Mutating a nanobody against a Lentisphaera RelE family toxin

Our target is a RelE family toxin from a type II toxin-antitoxin system of Lentisphaera, with this sequence: MSNYKIEFKKSALKEIEKINKTDAKKIMIRIGELASEPRPFNCIKLTNDDKYRVRVGDYRVLYEIIDELLVINVVKIKHRKEVYKQN

Our starting binder is a nanobody, numbered sequentially along its chain: EVQLVESGGGQVETGGSLRLSCQASGSIPSDLDIAWFRQRPGKEREFVATIDWSDGSATYGSSVKGRFTISRDNAKSTVYLQMNSLKPEDTAVYYCYAFTRRSESWGQGTQVTVSS

Modelled complex:
């Protein structure tokens, strides 16, 4: 089973730095789970953007999958109440 | 950059115990967390336990709570996973995972096999 490399968009790094320590750890653990299965059963594929989304508590993690390079690129990490501000 | 090497895997009978080690090297940031994941045959990697490098606080997956204990020895740059009351379902490759808010890296894994 392929192990995907995790990369972060610069803006996503800025977002996670603002999240409290406990929730940031949960987010990073969930992102680690994607390395062996980038399309888990309960992920959501966003049809218009060719991106994927997973839930982590009250947060949503938006990411791209580049199968040719075995890369997951984390694009956005937002609280559920803030999702509509940047769509 | 953090490099991780797991050790301590092997074969053990049901009810037995094993202690896994994860040795970290390289540039170890102060905000590091270290976690154990496992991948059972035919399954996705799943979270087992995590420990905060700086304060030692730990969190466990529900399937191992009460049986496994994660600990650290900062002087040796090592995290341990003490696995007690082992069951055949615990058979897996165990991976060490180091992360901060900005980065992550994996070890190569160590095999644990629990026989009936």

Every structure and every change in binding that follows is computed rather than measured.

We begin with Thr50Ser in the binder's CDR2, where the threonine rests against the target's Ile29. The complex is predicted to be about as tight as before, so the starting sequence remains our working design. Serine only grazes Ile29, which suggests that the missing methyl group contributes little.

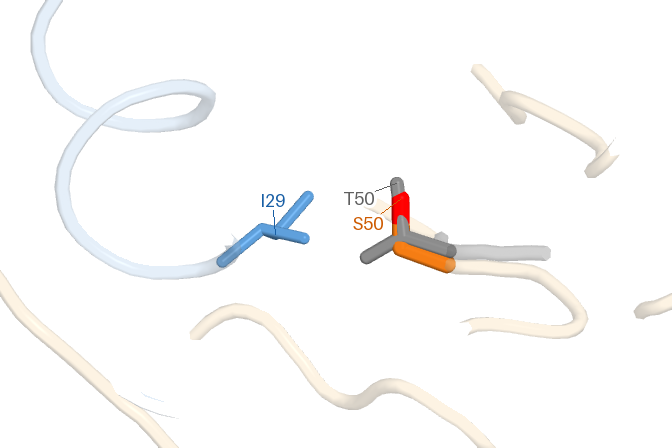
Thr50Ser beside the target's Ile29, with the old side chain in gray, the new one in orange and the target residue in blue. Dashes in these pictures mark polar contacts in a single prediction; only those that persist from model to model count as bonds in the text.

Now take Glu104Val in CDR3. The glutamate lies against the target's Ile6 and hydrogen bonds to its backbone. With this mutation, modelled binding appears enhanced, and the variant becomes the working design. Valine still touches Ile6, without the hydrogen bond. Elsewhere, binder Gln39 meets target Met1, while binder Arg45 loses a backbone hydrogen bond to target Ser36. A nonpolar side chain probably suits this neighborhood better than a charge that must shed water.

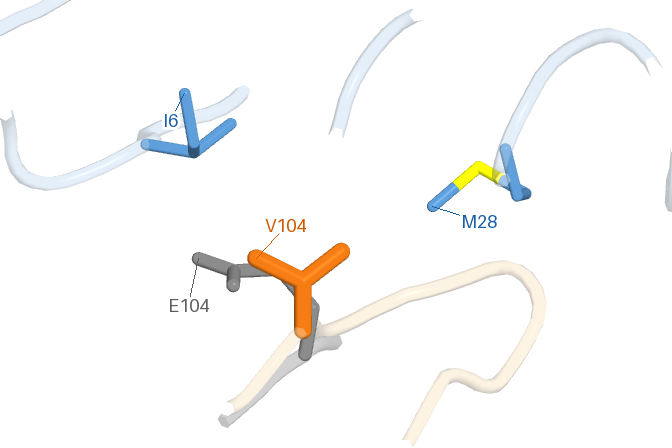
Glu104Val with the target's Ile6 and Met28.

Arg101Ile/Arg102Phe replaces two CDR3 arginines. Arg101 hydrogen bonds to the target's backbone at Ile16, Glu17 and Ile19, while Arg102 just brushes the target's Phe8 and Leu13. Following these mutations, predicted binding is sharply reduced. The binder can no longer be placed reliably, so we have no new contacts to inspect. Losing the backbone bonds is a plausible cause, but we cannot separate the two mutations.

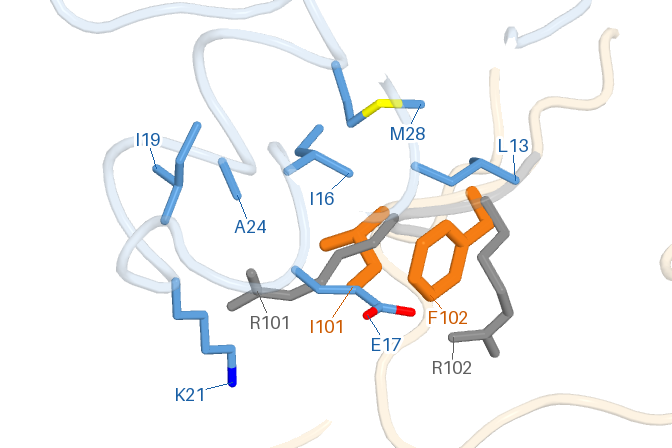
Arg101Ile/Arg102Phe among target residues including Leu13, Ile16, Glu17 and Ile19.

Arg101Thr changes only the arginine that holds the target's backbone. The resulting complex is predicted to be looser than with the working design. Threonine touches target Ile16 but makes none of those hydrogen bonds, and binder Asp52 and Asp55 lose their salt bridges to target Lys21. A target helix ends here, and arginine probably has the reach and the donors to satisfy its exposed carbonyls.

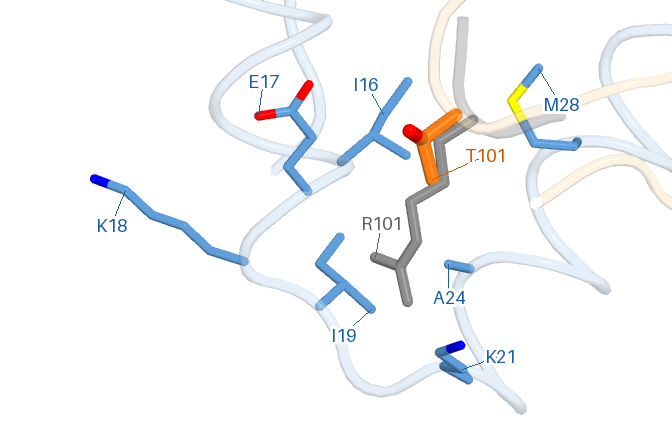
Arg101Thr with the target's Ile16, Glu17, Ile19 and Lys21.

Staying in CDR3, Phe99Ala removes a ring that lies across the target's Lys25, Met28 and Ile29. With alanine there, computed binding appears greatly diminished. No dependable arrangement of the complex emerges. A methyl group presumably leaves bare a hydrophobic patch that the ring covers.

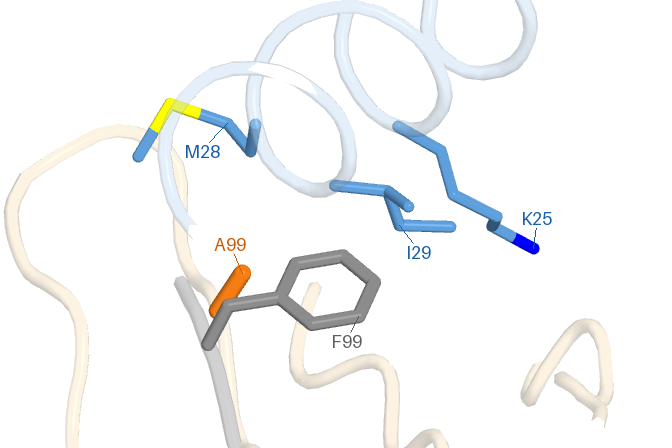
Phe99Ala facing the target's Lys25, Met28 and Ile29.

Next comes Thr50Glu/Tyr97Met. Thr50 touches target Ile29, while Tyr97, in CDR3, sits against target Gly32 and hydrogen bonds to the backbone of Met28 and Gly32. Following these mutations, predicted binding is enhanced, and we carry both forward. Glu50 forms a salt bridge with target Lys25, and Met97 settles against Ile29 and Gly32. Binder Val104 moves from target Ile6 to Gly32, and binder Gln39 and Asp55 lose their links to target Met1 and Lys21, respectively. Charge pairing and nonpolar fit could both help, though this variant cannot divide the credit.

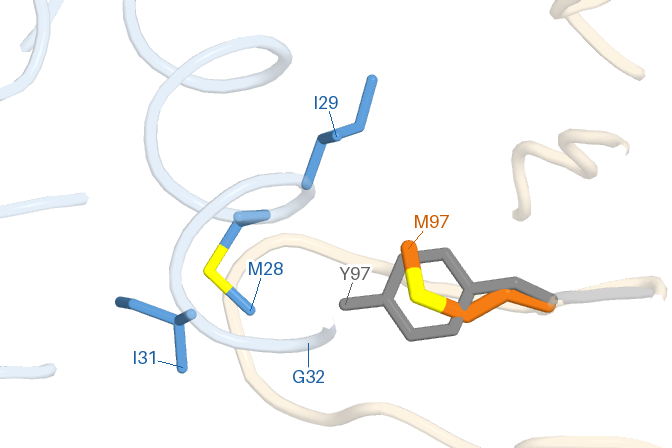
Tyr97Met with the target's Met28, Ile29, Ile31 and Gly32.

Asp55Asn neutralizes a CDR2 aspartate that now scarcely reaches the target's Lys21. The predicted complex is essentially no tighter or looser, so we keep aspartate. Asparagine finds no lasting contact with the target, and in this setting there seems to be little interaction to lose.

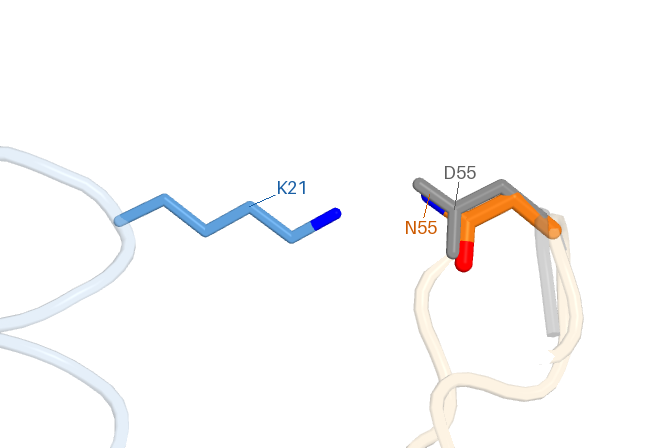
Asp55Asn and the target's Lys21.

In CDR1, Asp33Ser replaces an aspartate that leans on the target's Lys25 and forms a salt bridge with it. In the presence of serine, modelled binding appears enhanced, and the mutation joins the working design. Serine hardly contacts Lys25, but binder Asp55 regains its bridge to target Lys21. Why might giving up a salt bridge help? Binder Glu50 and Asp52 already pair with Lys25, so another acid may add more repulsion than attraction.

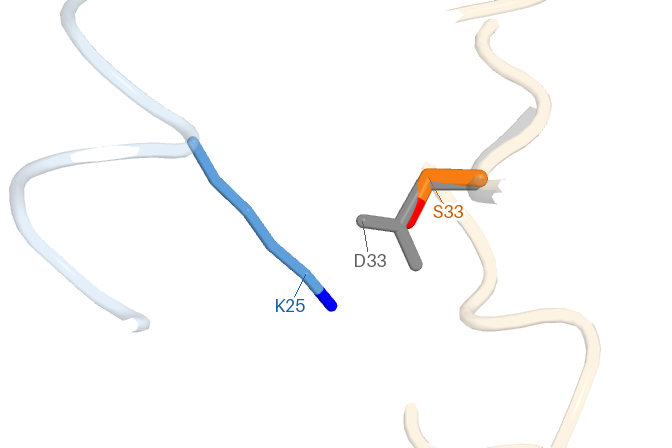
Asp33Ser beside the target's Lys25.

Glu50Trp puts a large ring in place of the glutamate that lies along target Lys25 and pairs with its charge. After this mutation, predicted binding drops steeply. Tryptophan contacts the target's Lys25, Met28 and Ile29, but the binder shifts. Its Met97 leaves target Gly32, its Phe99 leaves Lys25, and its Asp55 loses the bridge to Lys21. The ring probably displaces well-seated neighbors, besides sacrificing a charge pair.

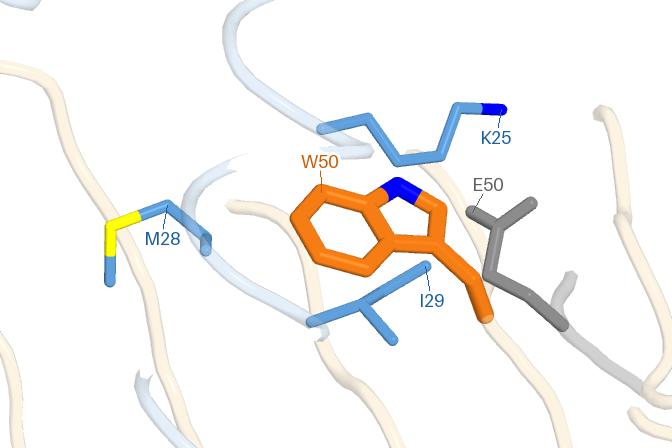
Glu50Trp with the target's Lys25, Met28 and Ile29.

Phe99Met/Arg101Trp changes both the ring over target Lys25, Met28 and Ile29 and the arginine at the helix end, which also rests against target Ile16, Glu17 and Ala24. This complex is expected to be far looser than with the working design. Its geometry is too uncertain to read contacts from. Either mutation could be responsible, although the threonine variant already suggests that losing Arg101 is costly.

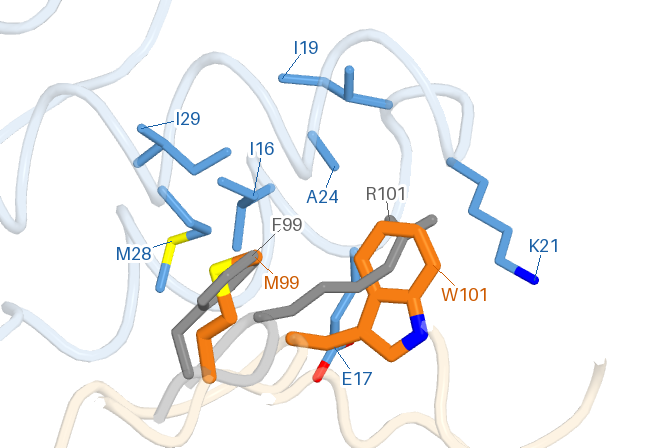
Phe99Met/Arg101Trp among target residues including Ile16, Glu17, Ala24, Met28 and Ile29.

Met97Tyr restores the original tyrosine where methionine touches the target's Ile29 and Gly32. With tyrosine back, computed binding appears diminished. Its hydrogen bonds to the target's backbone at Met28 and Gly32 return, but binder Val104 loses contact with Gly32, and binder Trp106 loses its hydrogen bond to that glycine's backbone. This isolates a benefit of Met97 in the working design, perhaps because a flexible chain lets its neighbors approach the helix.

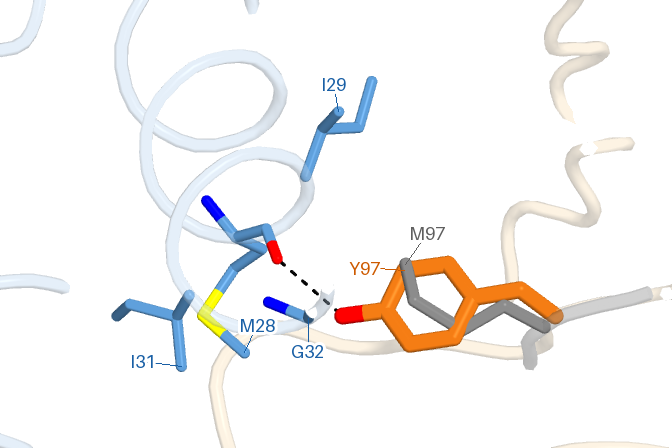
Met97Tyr with the target's Met28, Ile29, Ile31 and Gly32.

Arg101Leu swaps the arginine bonded to the target's Ile16, Glu17 and Ile19 for a branched hydrocarbon. Following the swap, predicted binding is reduced. Leucine keeps only a contact with Ile16, and a new hydrogen bond from binder Ser33 to target Lys25 does not make up the difference. As with threonine, touching this site seems a poor substitute for bonding to its backbone.

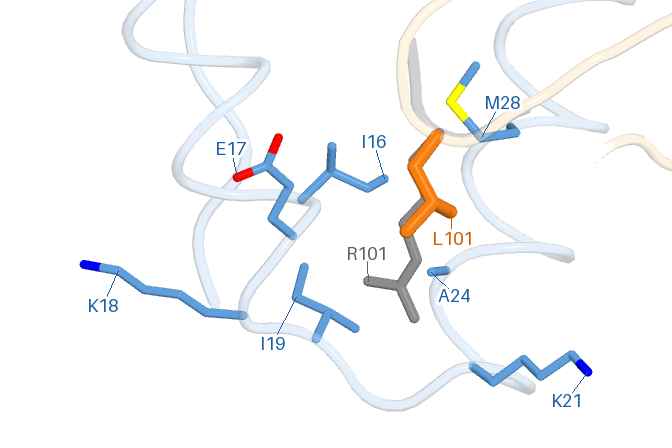
Arg101Leu with the target's Ile16, Glu17, Ile19 and Ala24.

Ser33Glu places an acid where serine only skims the target's Lys25. The complex bearing it is predicted to be looser. Glutamate does form a salt bridge with Lys25, but binder Asp55 loses its bridge to target Lys21, and binder Arg101 loses touch with target Ala24. Both acids now trail serine here, which supports the idea that this region has enough negative charge.

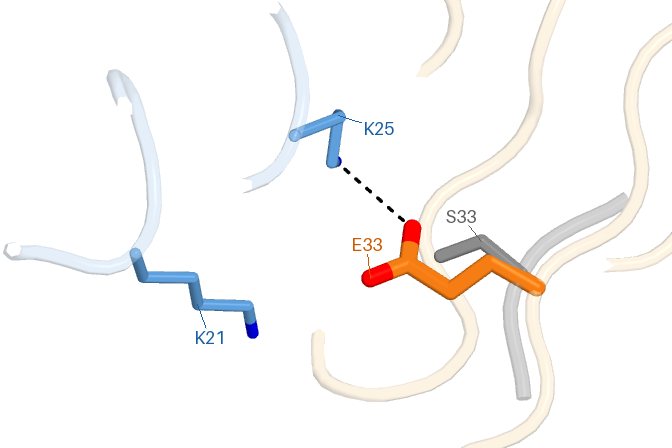
Ser33Glu with the target's Lys21 and Lys25.

Consider Phe99Val/Val104Gln. The phenylalanine covers target Lys25, Met28 and Ile29, and the valine meets target Gly32. With both replaced, modelled binding appears much weaker. Val99 retains Met28 and Ile29 but misses Lys25, while Gln104 keeps Gly32 and hydrogen bonds to the backbone of Met28. Binder Ser33 engages Lys25, and binder Asp55 loses its bridge to target Lys21. Reduced coverage at position 99 would fit the alanine result, though glutamine may share the blame.

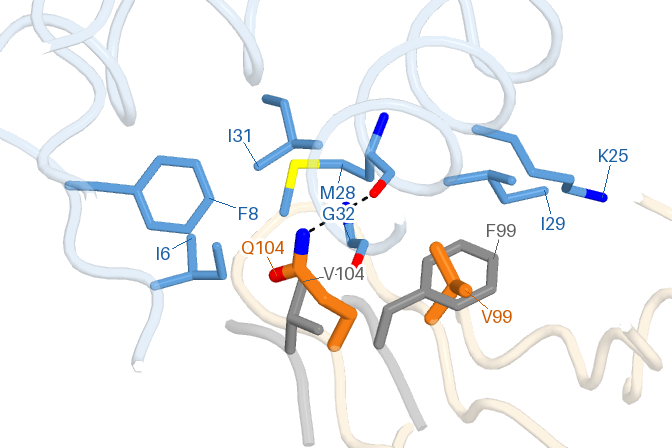
Phe99Val/Val104Gln among target residues including Lys25, Met28, Ile29 and Gly32.

Phe99Tyr adds just a hydroxyl to the ring spanning the target's Lys25, Met28 and Ile29. Following this addition, predicted binding is reduced. Tyrosine touches the same residues, while binder Ser33 gains a hydrogen bond to Lys25 and binder Glu50 no longer lies closely along that lysine. These contacts do not clearly explain the loss, though the hydroxyl may be awkward to bury.

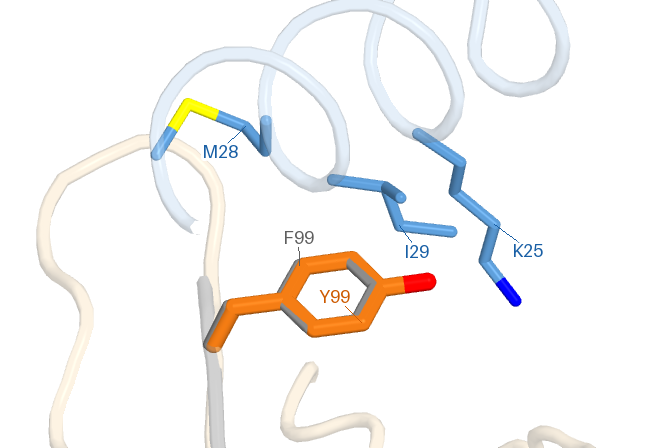
Phe99Tyr facing the target's Lys25, Met28 and Ile29.

Thr100Met/Val104Ile alters a CDR3 threonine that grazes target Met28, along with the valine against target Gly32. The resulting complex is predicted to be far looser. Met100 still only grazes Met28, and Ile104 reaches the target's Ile6, Met28 and Ile31. Binder Arg45 regains its bond to target Ser36. However, binder Met97 loses its contact with Gly32, Trp106 its hydrogen bond there, and Arg101 its close fit against target Ile16. Extra bulk may unseat the loop, but we cannot say through which mutation.

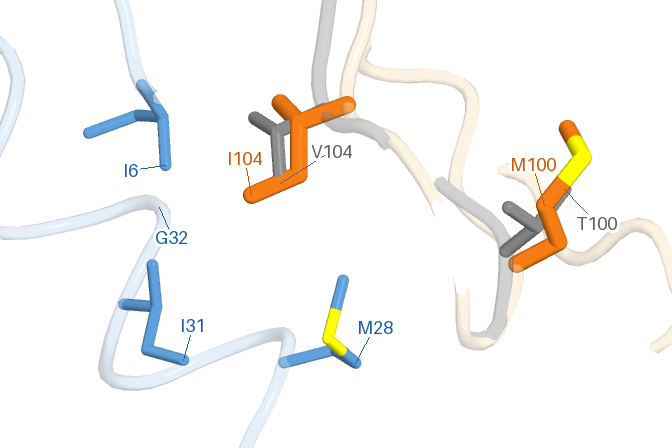
Thr100Met/Val104Ile with the target's Ile6, Met28, Ile31 and Gly32.

Arg102Tyr replaces an arginine that now rests on target Leu13 and forms a salt bridge with target Glu17. With tyrosine present, computed binding appears diminished. The new side chain touches both residues and hydrogen bonds to Glu17, while binder Arg101 loses its snug contact with target Ile16. A neutral hydrogen bond probably cannot replace the charge pair.

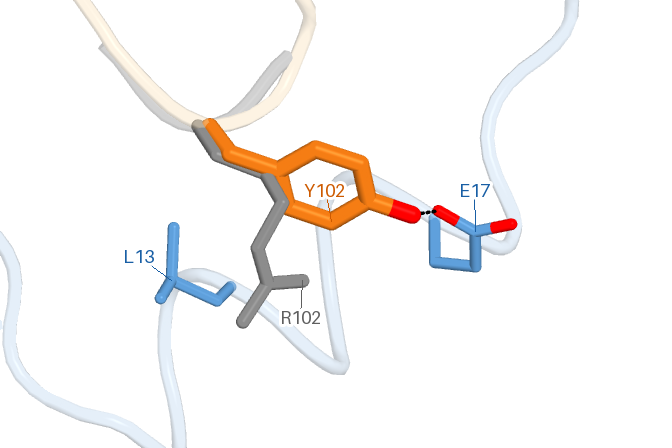
Arg102Tyr beside the target's Leu13 and Glu17.

Back in CDR2, Glu50Arg/Ser57Asp changes the glutamate paired with target Lys25 and a serine at the fringe of that same lysine. After these mutations, predicted binding is greatly reduced. Arg50 touches target Lys25 and Ile29, bringing two positive charges together, while Asp57 stays peripheral. Repulsion in place of a salt bridge is the likely explanation, though neither mutation is tested alone.

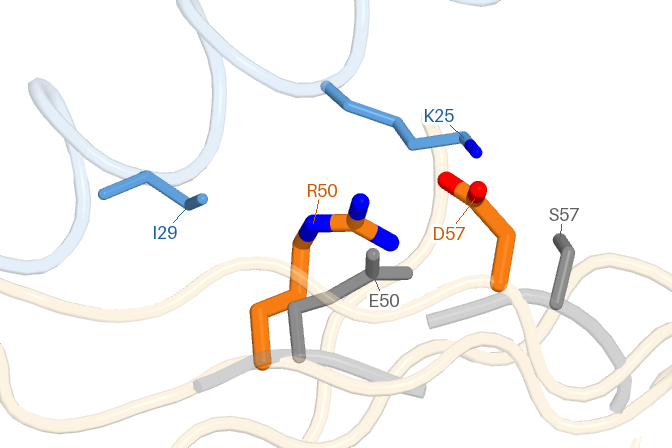
Glu50Arg/Ser57Asp with the target's Lys25 and Ile29.

Val104Leu lengthens the side chain that meets the target's Gly32. This complex is predicted to be about as tight as with the working design, so valine stays. Leucine reaches target Ile6 and Met28, and binder Arg45 and Phe47 gain backbone hydrogen bonds to target Ser36 and Glu33, respectively. Meanwhile, binder Asp55, Met97 and Arg101 give up interactions with target Lys21, Gly32 and Ile16, in that order. The gains and losses seem to cancel.

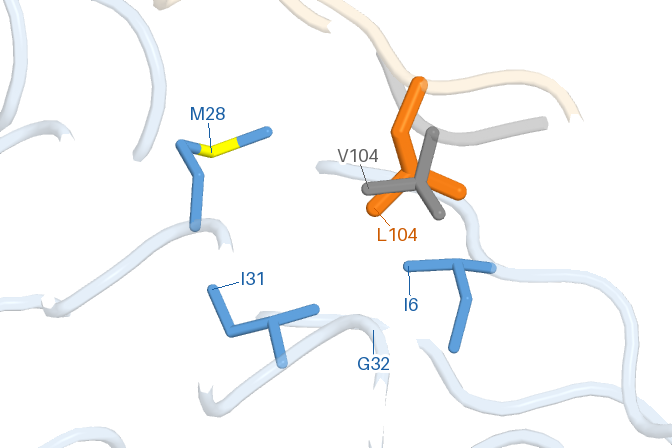
Val104Leu with the target's Ile6, Met28, Ile31 and Gly32.

The best design overall therefore carries Asp33Ser/Thr50Glu/Tyr97Met/Glu104Val. It is predicted to bind far better than the starting nanobody, through a confidently modelled interface, and this is its sequence: EVQLVESGGGQVETGGSLRLSCQASGSIPSDLSIAWFRQRPGKEREFVAEIDWSDGSATYGSSVKGRFTISRDNAKSTVYLQMNSLKPEDTAVYYCMAFTRRSVSWGQGTQVTVSS

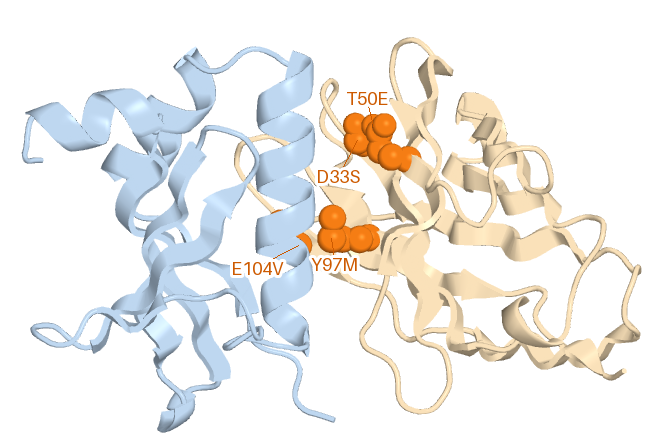
The whole final complex, with the target in pale blue, the binder in pale orange and the side chains that differ from the start as orange spheres.

So what does this target want from a binder? The predictions favor two anchors in CDR3. One is phenylalanine at 99, covering the target's Lys25, Met28 and Ile29, where even tyrosine falls short. The other is arginine at 101, bonding to the target's backbone at Ile16, Glu17 and Ile19. Beside them, they favor arginine at 102 to pair with target Glu17. Around target Gly32, they favor flexible methionine at 97 and a modest nonpolar residue, valine or leucine, at 104, alongside the binder's Trp106.

Facing the target's Lys21 and Lys25, the favored design has acids at binder positions 50, 52 and 55, although the evidence for needing one at 55 is weak, and a small neutral serine at 33. The predictions argue against another acid at 33, a bulky ring or probably a positive charge at 50, a smaller residue at 99, and replacing either of those CDR3 arginines. Throughout, they favor a side chain that leaves its neighbors well seated over one that adds a contact at their expense.